# Fitting a helical minibinder to AslB

The surface we are looking at has two neighbouring parts. On one, helices and loops present a mixture of hydrophobic and acidic side chains. On the other, a loop runs into a short strand with accessible backbone groups. Both belong to the bacterial arylsulfatase-activating protein AslB. Our 93-residue minibinder lays its first helix across the mixed patch and its second along the strand.

Here is the target: MPSWQFGDFLNQIFDIWIRRDVERVIVQMFEVALAAWMGQPPVLCVHSPTCGHAFALESNGDLYNCDHYVYPEHKLGNIHHSDIKTLNNSEQAIAFGQAKRETLTAECRSCEFRFVCHGGCPKHRFAVSPSGHPGHNYLCAGYKHFFQHITRYMNVCQQLLEAGYPLAAIMPWLADEERKPSKTRSRNEPCPCGSGKNIKSAAADKEKTPSV

And here is the starting binder: RRRRRYRRRRRIIFRLQRRVMRAKFGLRRIQLRALAFYYRVKRKSKNKGGIKRLKKALDKLNKIINKLIKILNLIEAILNALLSLVRKEELKD

Modelled complex:
């Protein structure tokens, strides 16, 4: 799948999800984005600043850092001789995870979306970056397209949170905003881009308990 | 047949992986709801001492949830390892 089409696919699904399903359906990519914009640590390896949570196990008990890197140099040890907690906390396991951050291209290091993207899974980093550096995520353009698209929605979510409303309030907020034709709105017409929007008025009319 | 047995094992592991993932995201949602509640109290209350105590309680909750997520990450890693084992055994057959 071309990188832009990947981004367009995510955008189409996100537009439905943000309006209808925010607290009812878990879509991993969207939950990670919400958490990142709200300042929470990531819960998915692919969008974490470091790796090390996706062990692979061979039938003889050999444990490896990641299912994508089952090679002798990435063997942590054997579960018949060491417990998994010890292997997980070993210097090798930690160093493997930190290499993800340490091998980012210069473009990723300065990217406005680094806080949510972290350069993607190292297995996908076989492209050349726009500045000519090897080891760039081949899906970068698609991810950037997606993160640019959702930024205005994430800004509204952040404003709702800071006003004391649950994140589910974005659904009735968007429904109300989209019912008002711009020609017939009052002098204080809201902007979906997040500038000058009266979040408190819309959110105060409706409050929902998040479902888990 | 052996292939049906491998399929059942994979299905059980996928079920557990989904439960772990739902738990992790559920815990993040609890953190965000608690933060929203803190902001609501902060905006409406004039009791600065009560707001400070609520912030400390929020920080404690966040620490507990972060520890729980670390445990769930380890469980997820173990489930991934088990899935990799089942797939390799299936390919040998």
């Amino acid at each position: 799948m071309p990188s832009w089409q990947f981004g367009d696919f995510l955008n189409q699904i996100f537009d439905i999800w943000i309006r209808r399903d925010v607290e009812r359906v878990i879509v991993q990519m969207f939950e990670v984005a919400l958490a990142a914009w709200m300042g929470q640590p990531p819960v998915l390896c692919v969008h974490s600043p470091t790796c090390g949570h996706a062990f692979a196990l061979e039938s003889n008990g050999d444990l490896y850092n990641c299912d994508h890197y089952v090679y002798p140099e990435h063997k942590l040890g054997n579960i018949h001789h060491s417990d998994i907690k010890t292997l997980n906390n070993s210097e090798q396991a930690i160093a493997f995870g930190q290499a993800k951050r340490e091998t980012l291209t210069a473009e990723c290091r300065s990217c406005e979306f680094r806080f949510v993207c972290h350069g993607g899974c190292p297995k996908h980093r076989f492209a050349v970056s726009p500045s000519g550096h090897p080891g760039h995520n081949y899906l970068c353009a698609g991810y950037k397209h997606f993160f640019q698209h959702i930024t205005r929605y994430m800004n509204v979510c952040q404003q709702l949170l800071e006003a004391g409303y649950p994140l589910a309030a974005i659904m009735p907020w968007l429904a109300d905003e989209e019912r008002k034709p711009s020609k017939t709105r009052s002098r204080n017409e809201p902007c979906p881009c997040g500038s000058g929007k009266n979040i408190k008025s819309a959110a105060a009319d409706k409050e929902k308990t998040p479902s888990v | 047949r052996r292939r049906r047995r491998y399929r059942r094992r994979r299905r059980i592991i996928f079920r557990l992986q989904r439960r772990v993932m739902r738990a992790k995201f559920g815990l993040r949602r609890i953190q965000l709801r608690a933060l929203a509640f803190y902001y609501r109290v902060k905006r409406k209350s004039k009791n600065k001492g009560g707001i400070k105590r609520l912030k400390k309680a929020l920080d404690k909750l966040n620490k507990i949830i972060n520890k729980l997520i670390k445990i769930l990450n380890l469980i997820e890693a173990i489930l991934n390892a088990l899935l990799s084992l089942v797939r390799k055994e299936e390919l040998k057959d």

Every structure and binding effect we discuss is a computed prediction, and none comes from an experiment. Each variant is made from the working design, meaning the best one so far, and is compared with it.

## The second helix and the target's strand

We begin with two swaps in the binder's second helix, S84T and L85Y, and the variant ranks better. Threonine does what serine did, resting against target A56 and hydrogen bonding to the backbone of target L57. Tyrosine keeps leucine's contact with target S59 and adds packing and a backbone-to-backbone hydrogen bond with L57.

Nearby, binder N73 gains a hydrogen bond to target H53, and binder N80 gains one to the backbone of target F55. The helix may be seated more snugly, though we cannot credit either swap alone. Both enter the working design.

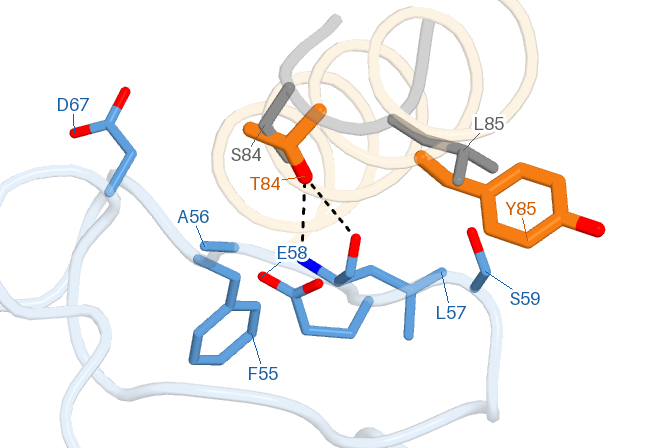
S84T and L85Y beside target A56, L57 and S59, with old side chains in gray, new ones in orange and target residues in blue. Here and below, any dashes link polar atoms that lie close in one sampled model; a bond that most other predictions lack is treated as absent in the text.

With L74F, on the same helix, computed binding stays about level. Leucine touches target N88, and the larger ring also reaches target F55 and K85. Meanwhile, binder I78 loses its contact with target I84, so gains and losses may cancel. We keep leucine.

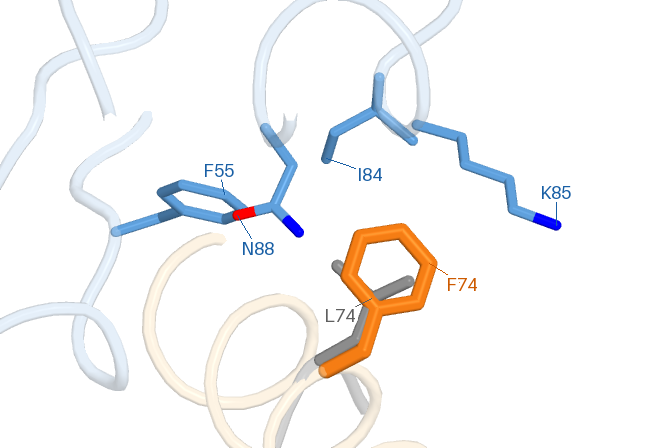
L74F among target F55, I84, K85 and N88.

The nearby swap I71A is predicted to be harmless. Neither isoleucine nor alanine makes lasting contact with the target here, which probably explains the indifference. The working design stays as it is.

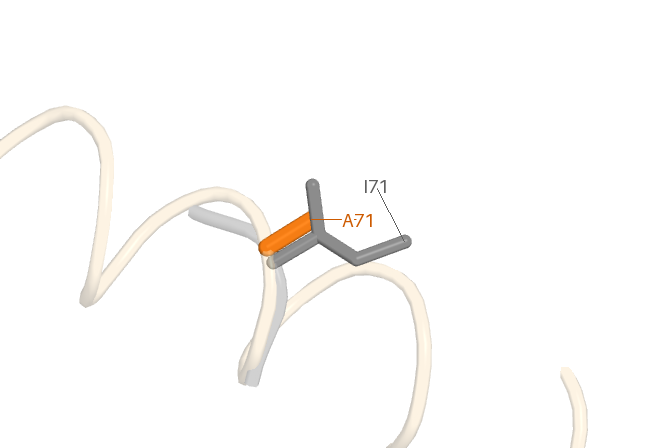
I71A, with no target residue close enough to draw.

## Side-chain packing on both helices

Over on the first helix we try Q31Y, and computed binding goes up. Glutamine lies against target Q40, and so does tyrosine. An aromatic ring could offer that residue a broader, more rigid surface, but the contacts themselves do not explain the gain. We carry Y31 forward.

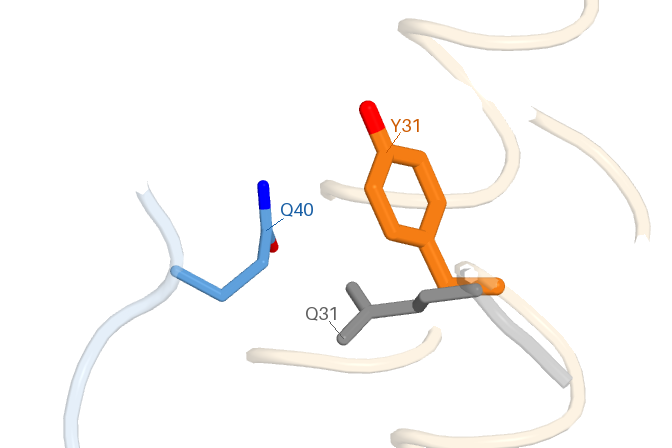
Q31Y next to target Q40.

Back on the second helix, Y85F ranks about the same. Phenylalanine sits against target L57 and S59 just as tyrosine does, which suggests that the hydroxyl contributes little. The working design retains tyrosine.

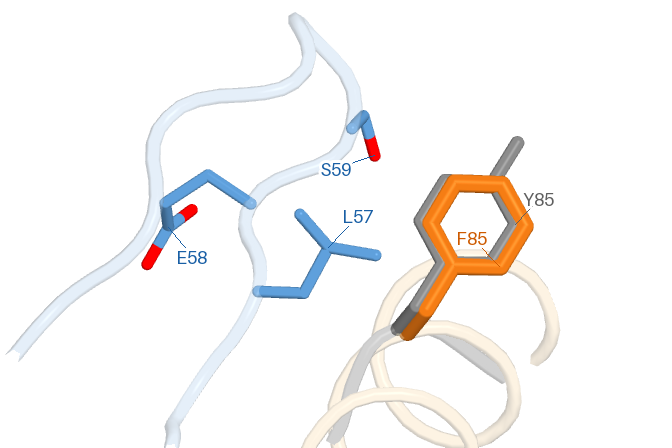
Y85F alongside target L57, E58 and S59.

L32I, in the first helix, leaves computed binding essentially unchanged. Both isomers nestle against target M38 and L167, so this hydrophobic patch seems to accept either branching pattern. We stay with leucine.

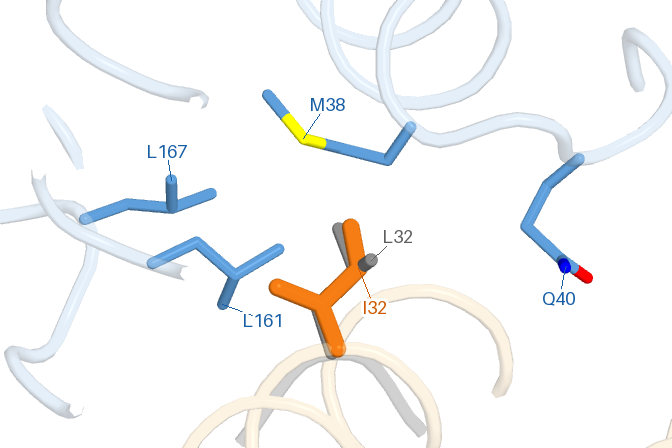
L32I near target M38, Q40, L161 and L167.

Now we pair R28K in the first helix with L74M in the second, and the variant ranks worse. Lysine preserves arginine's hydrogen bonds to target Q40 and the P41 backbone, but trades packing against target A35 and P41 for V43. Methionine keeps target N88 and adds F55 and I84. Losing arginine's broad, flat tip may be the cost, although the pairing leaves the cause open. Neither swap is kept.

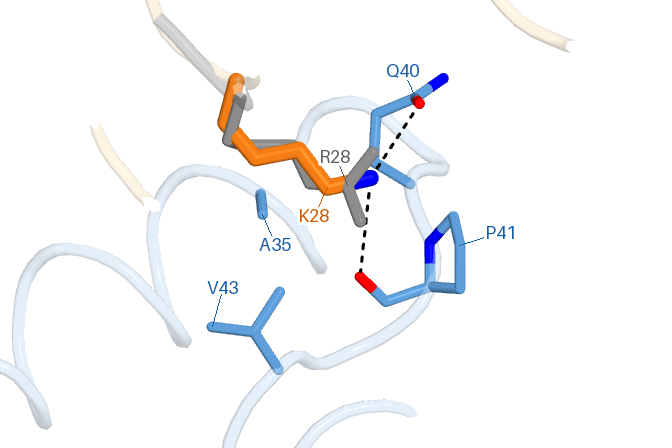
R28K with target A35, Q40, P41 and V43.

## Against the target's H53 loop

A77E, in the second helix, is predicted to be harmful. Alanine fits against target H53 and F55, whereas glutamate touches only F55. Binder N73 also lets go of H53, and binder L74 parts from target N88. A long, charged side chain appears to disturb a close approach, and we leave it out.

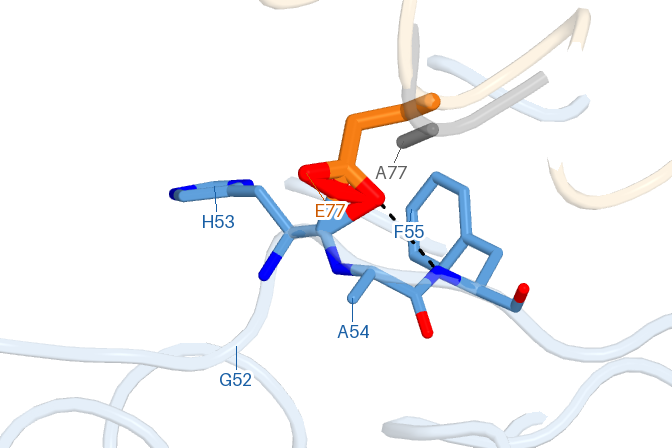
A77E facing target G52, H53, A54 and F55.

At the same position, A77M ranks worse too. Methionine maintains contact with target H53 and F55, yet the hydrogen bonds from binder N73 to target H53 and from binder N80 to target D67 disappear. Since an uncharged side chain also does harm, size is the likely common problem. Alanine stays.

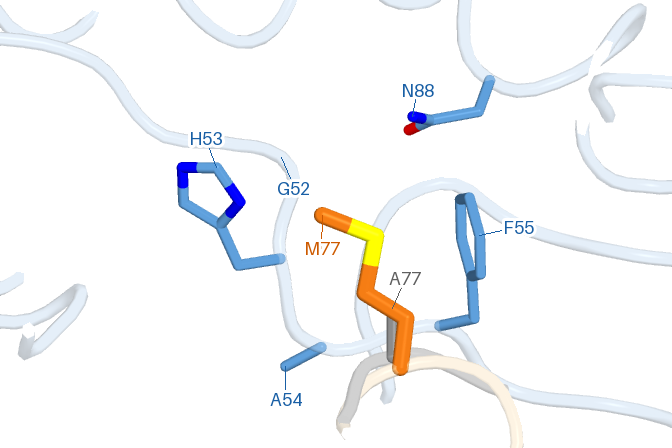
A77M beside target H53, F55 and N88.

## The acidic patch and the approach to the strand

With R29E in the first helix, computed binding goes down sharply. Arginine forms a salt bridge with target E31, hydrogen bonds to the backbone of target E23, and leans on E23 and I26. Glutamate gives all of that up and puts a negative charge near E23. Attraction has probably become repulsion, so we keep arginine.

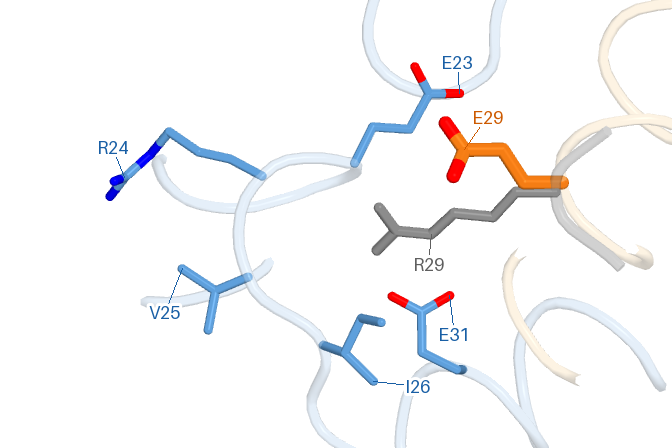
R29E near target E23, I26 and E31.

In the second helix, A81P ranks far worse. Alanine touches target F55 and shares a backbone-to-backbone hydrogen bond with it. Proline still touches F55 and reaches target L57, but that bond is gone, as are those from binder N73 to target H53 and binder N80 to target F55. Proline lacks an amide hydrogen and tends to bend helices, which could account for the spreading damage. We discard it.

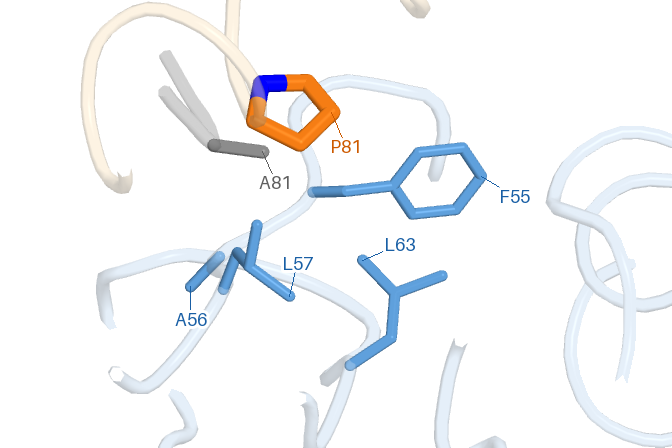
A81P against target F55, A56, L57 and L63.

## Across both faces of the interface

Together, R43L and N73G are predicted to be harmless. On the first helix, leucine takes over arginine's contact with target A163, so charge seems dispensable there. On the second, glycine loses asparagine's hydrogen bond to target H53 and only grazes that residue. Losing this bond alone is therefore unlikely to explain the earlier setbacks. The working design is unchanged.

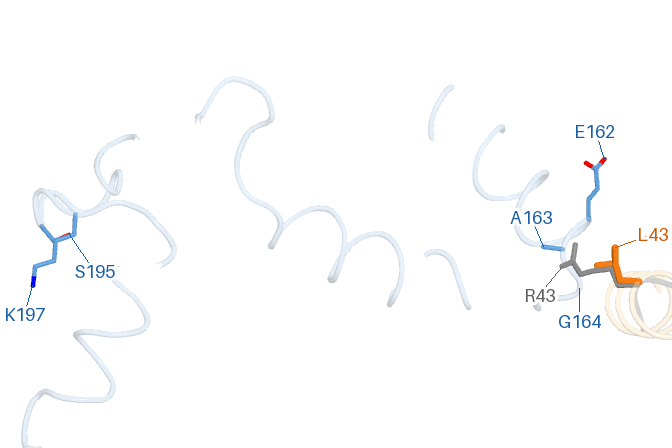
R43L near target E162, A163 and G164.

Next we combine F25L, I30L, L74F and Y85F, and the set is predicted to be helpful. At binder position 25, leucine keeps target Q28 and V43 but gives up the ring's contacts with I26, E31, V32 and L44. Position 30 has no lasting contact before or after. Binder F74 extends from target N88 to I84 and K85, while binder F85 stays against target L57 and S59 and shows a backbone hydrogen bond to L57.

Notice that a design can improve while one side chain touches less of the target. L74F and Y85F each made no difference alone, so the gain may come from the first helix or from the combination. All four swaps join the working design.

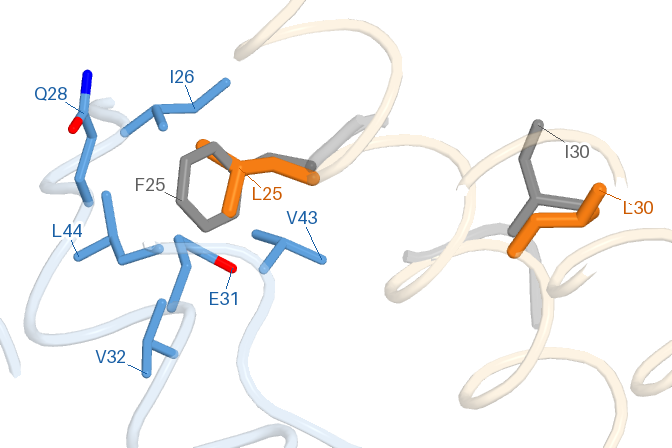
F25L and I30L, with target I26, Q28, E31, V32, V43 and L44.

The reverse swap F74L ranks about level. Leucine draws back to target N88 alone, and binder I78 regains target I84. As before, these binder positions seem to compensate for each other. F74 remains.

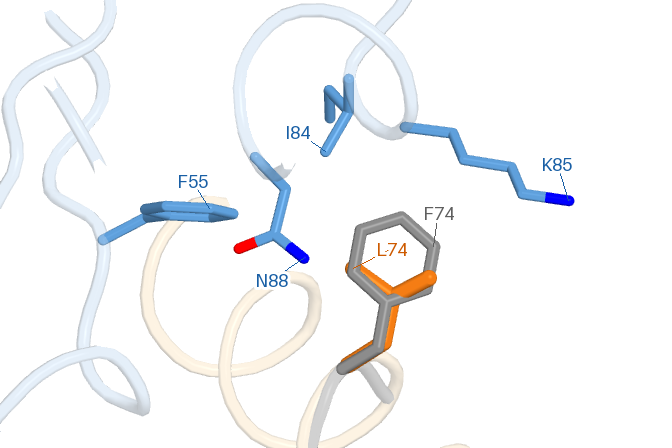
F74L among target F55, I84, K85 and N88.

A variant carrying R29N, E76Y, N80L and A81L is predicted to be very harmful. Binder N29 hardly reaches target E31, losing arginine's salt bridge and its hydrogen bond to the target V22 backbone. Binder E76 only brushed target H53, and tyrosine finds no stable partner.

Binder L80 still touches target A54, but cannot replace asparagine's hydrogen bonds to D67 and the backbone of A54 and F55. Binder L81 shifts from target F55 to L57 and loses its backbone bond. These polar losses plausibly explain the fall, though we cannot divide the blame. Nothing is carried forward.

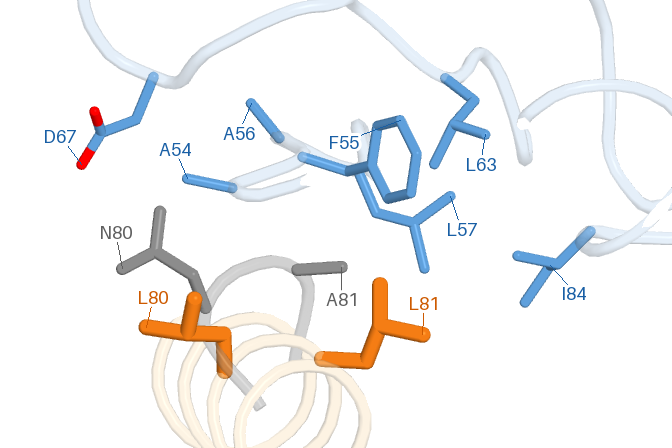
A81L and N80L beside target A54, F55, L57 and D67.

With R43A and A77S, computed binding holds steady. Alanine at 43 gives up the contact with target A163. Serine at 77 stays against target H53 and F55 and adds a hydrogen bond to the G52 backbone. Its tolerance fits our reading that this position needs something small. We adopt neither swap.

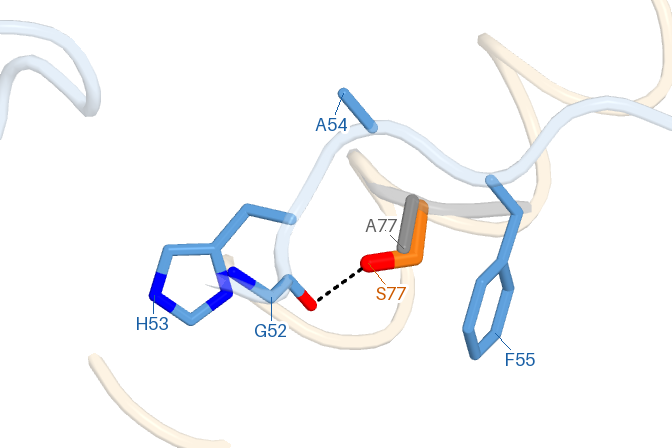
A77S facing target G52, H53, A54 and F55.

The combination M21S, L32I, I78L and F85I ranks worse. Serine exchanges methionine's packing against target Q28 and L44 for a hydrogen bond to Q28. Binder I32 keeps target L167 but trades M38 for L161. Binder L78 settles against target F55 and I84, which isoleucine only skimmed. Binder I85 still touches target L57, but loses the backbone bond there and the contact with S59.

L32I was harmless alone in an earlier working design, and the losses at 21 and 85 are reasonable suspects, though neither is isolated. We set this variant aside.

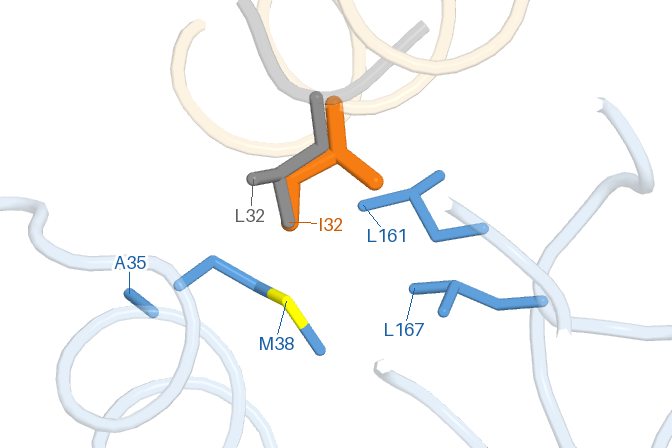
L32I among target A35, M38, L161 and L167.

## The whole interface

The best design overall carries F25L, I30L, Q31Y, L74F, S84T and L85F relative to the start. It ranks far better than the starting binder, and its interface is predicted with confidence.

Its sequence is: RRRRRYRRRRRIIFRLQRRVMRAKLGLRRLYLRALAFYYRVKRKSKNKGGIKRLKKALDKLNKIINKLIKILNFIEAILNALLTFVRKEELKD

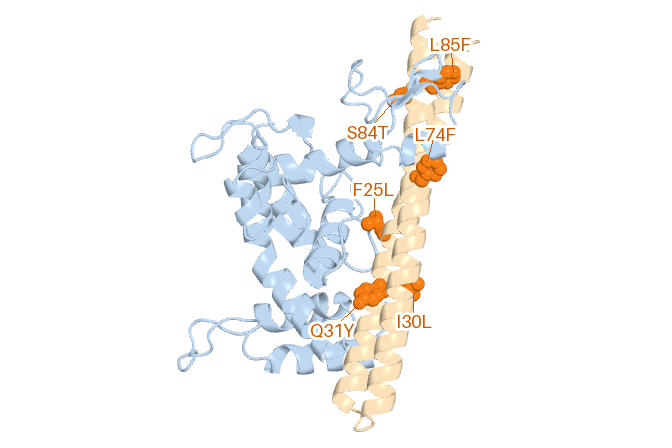
The final complex, with the target in pale blue, the binder in pale orange and side chains that differ from the start as orange spheres.

So what does this target want? On the binder's first helix, the predictions favor arginine at 29, facing target E31, and tyrosine at 31, against target Q40. Leucine or isoleucine at 32 suits the hydrophobic patch at target M38 and L167. Arginine at 28 and methionine at 21 look worth keeping, and leucine suffices at 25, although that evidence comes from combined swaps.

On the second helix, the predictions favor a close fit to the target's backbone. That means a small residue at binder position 77, alanine at 81 and probably a hydrogen-bonding asparagine at 80. Threonine at 84 with an aromatic ring at 85 suits the strand around target L57. Binder positions 43, 71 and 73 appear more forgiving, and 74 takes leucine or phenylalanine.

The changes to avoid, by these predictions, are negative charge at 29, long side chains at 77, proline at 81, and combinations that strip away the salt bridge and the hydrogen bonds to the target's backbone.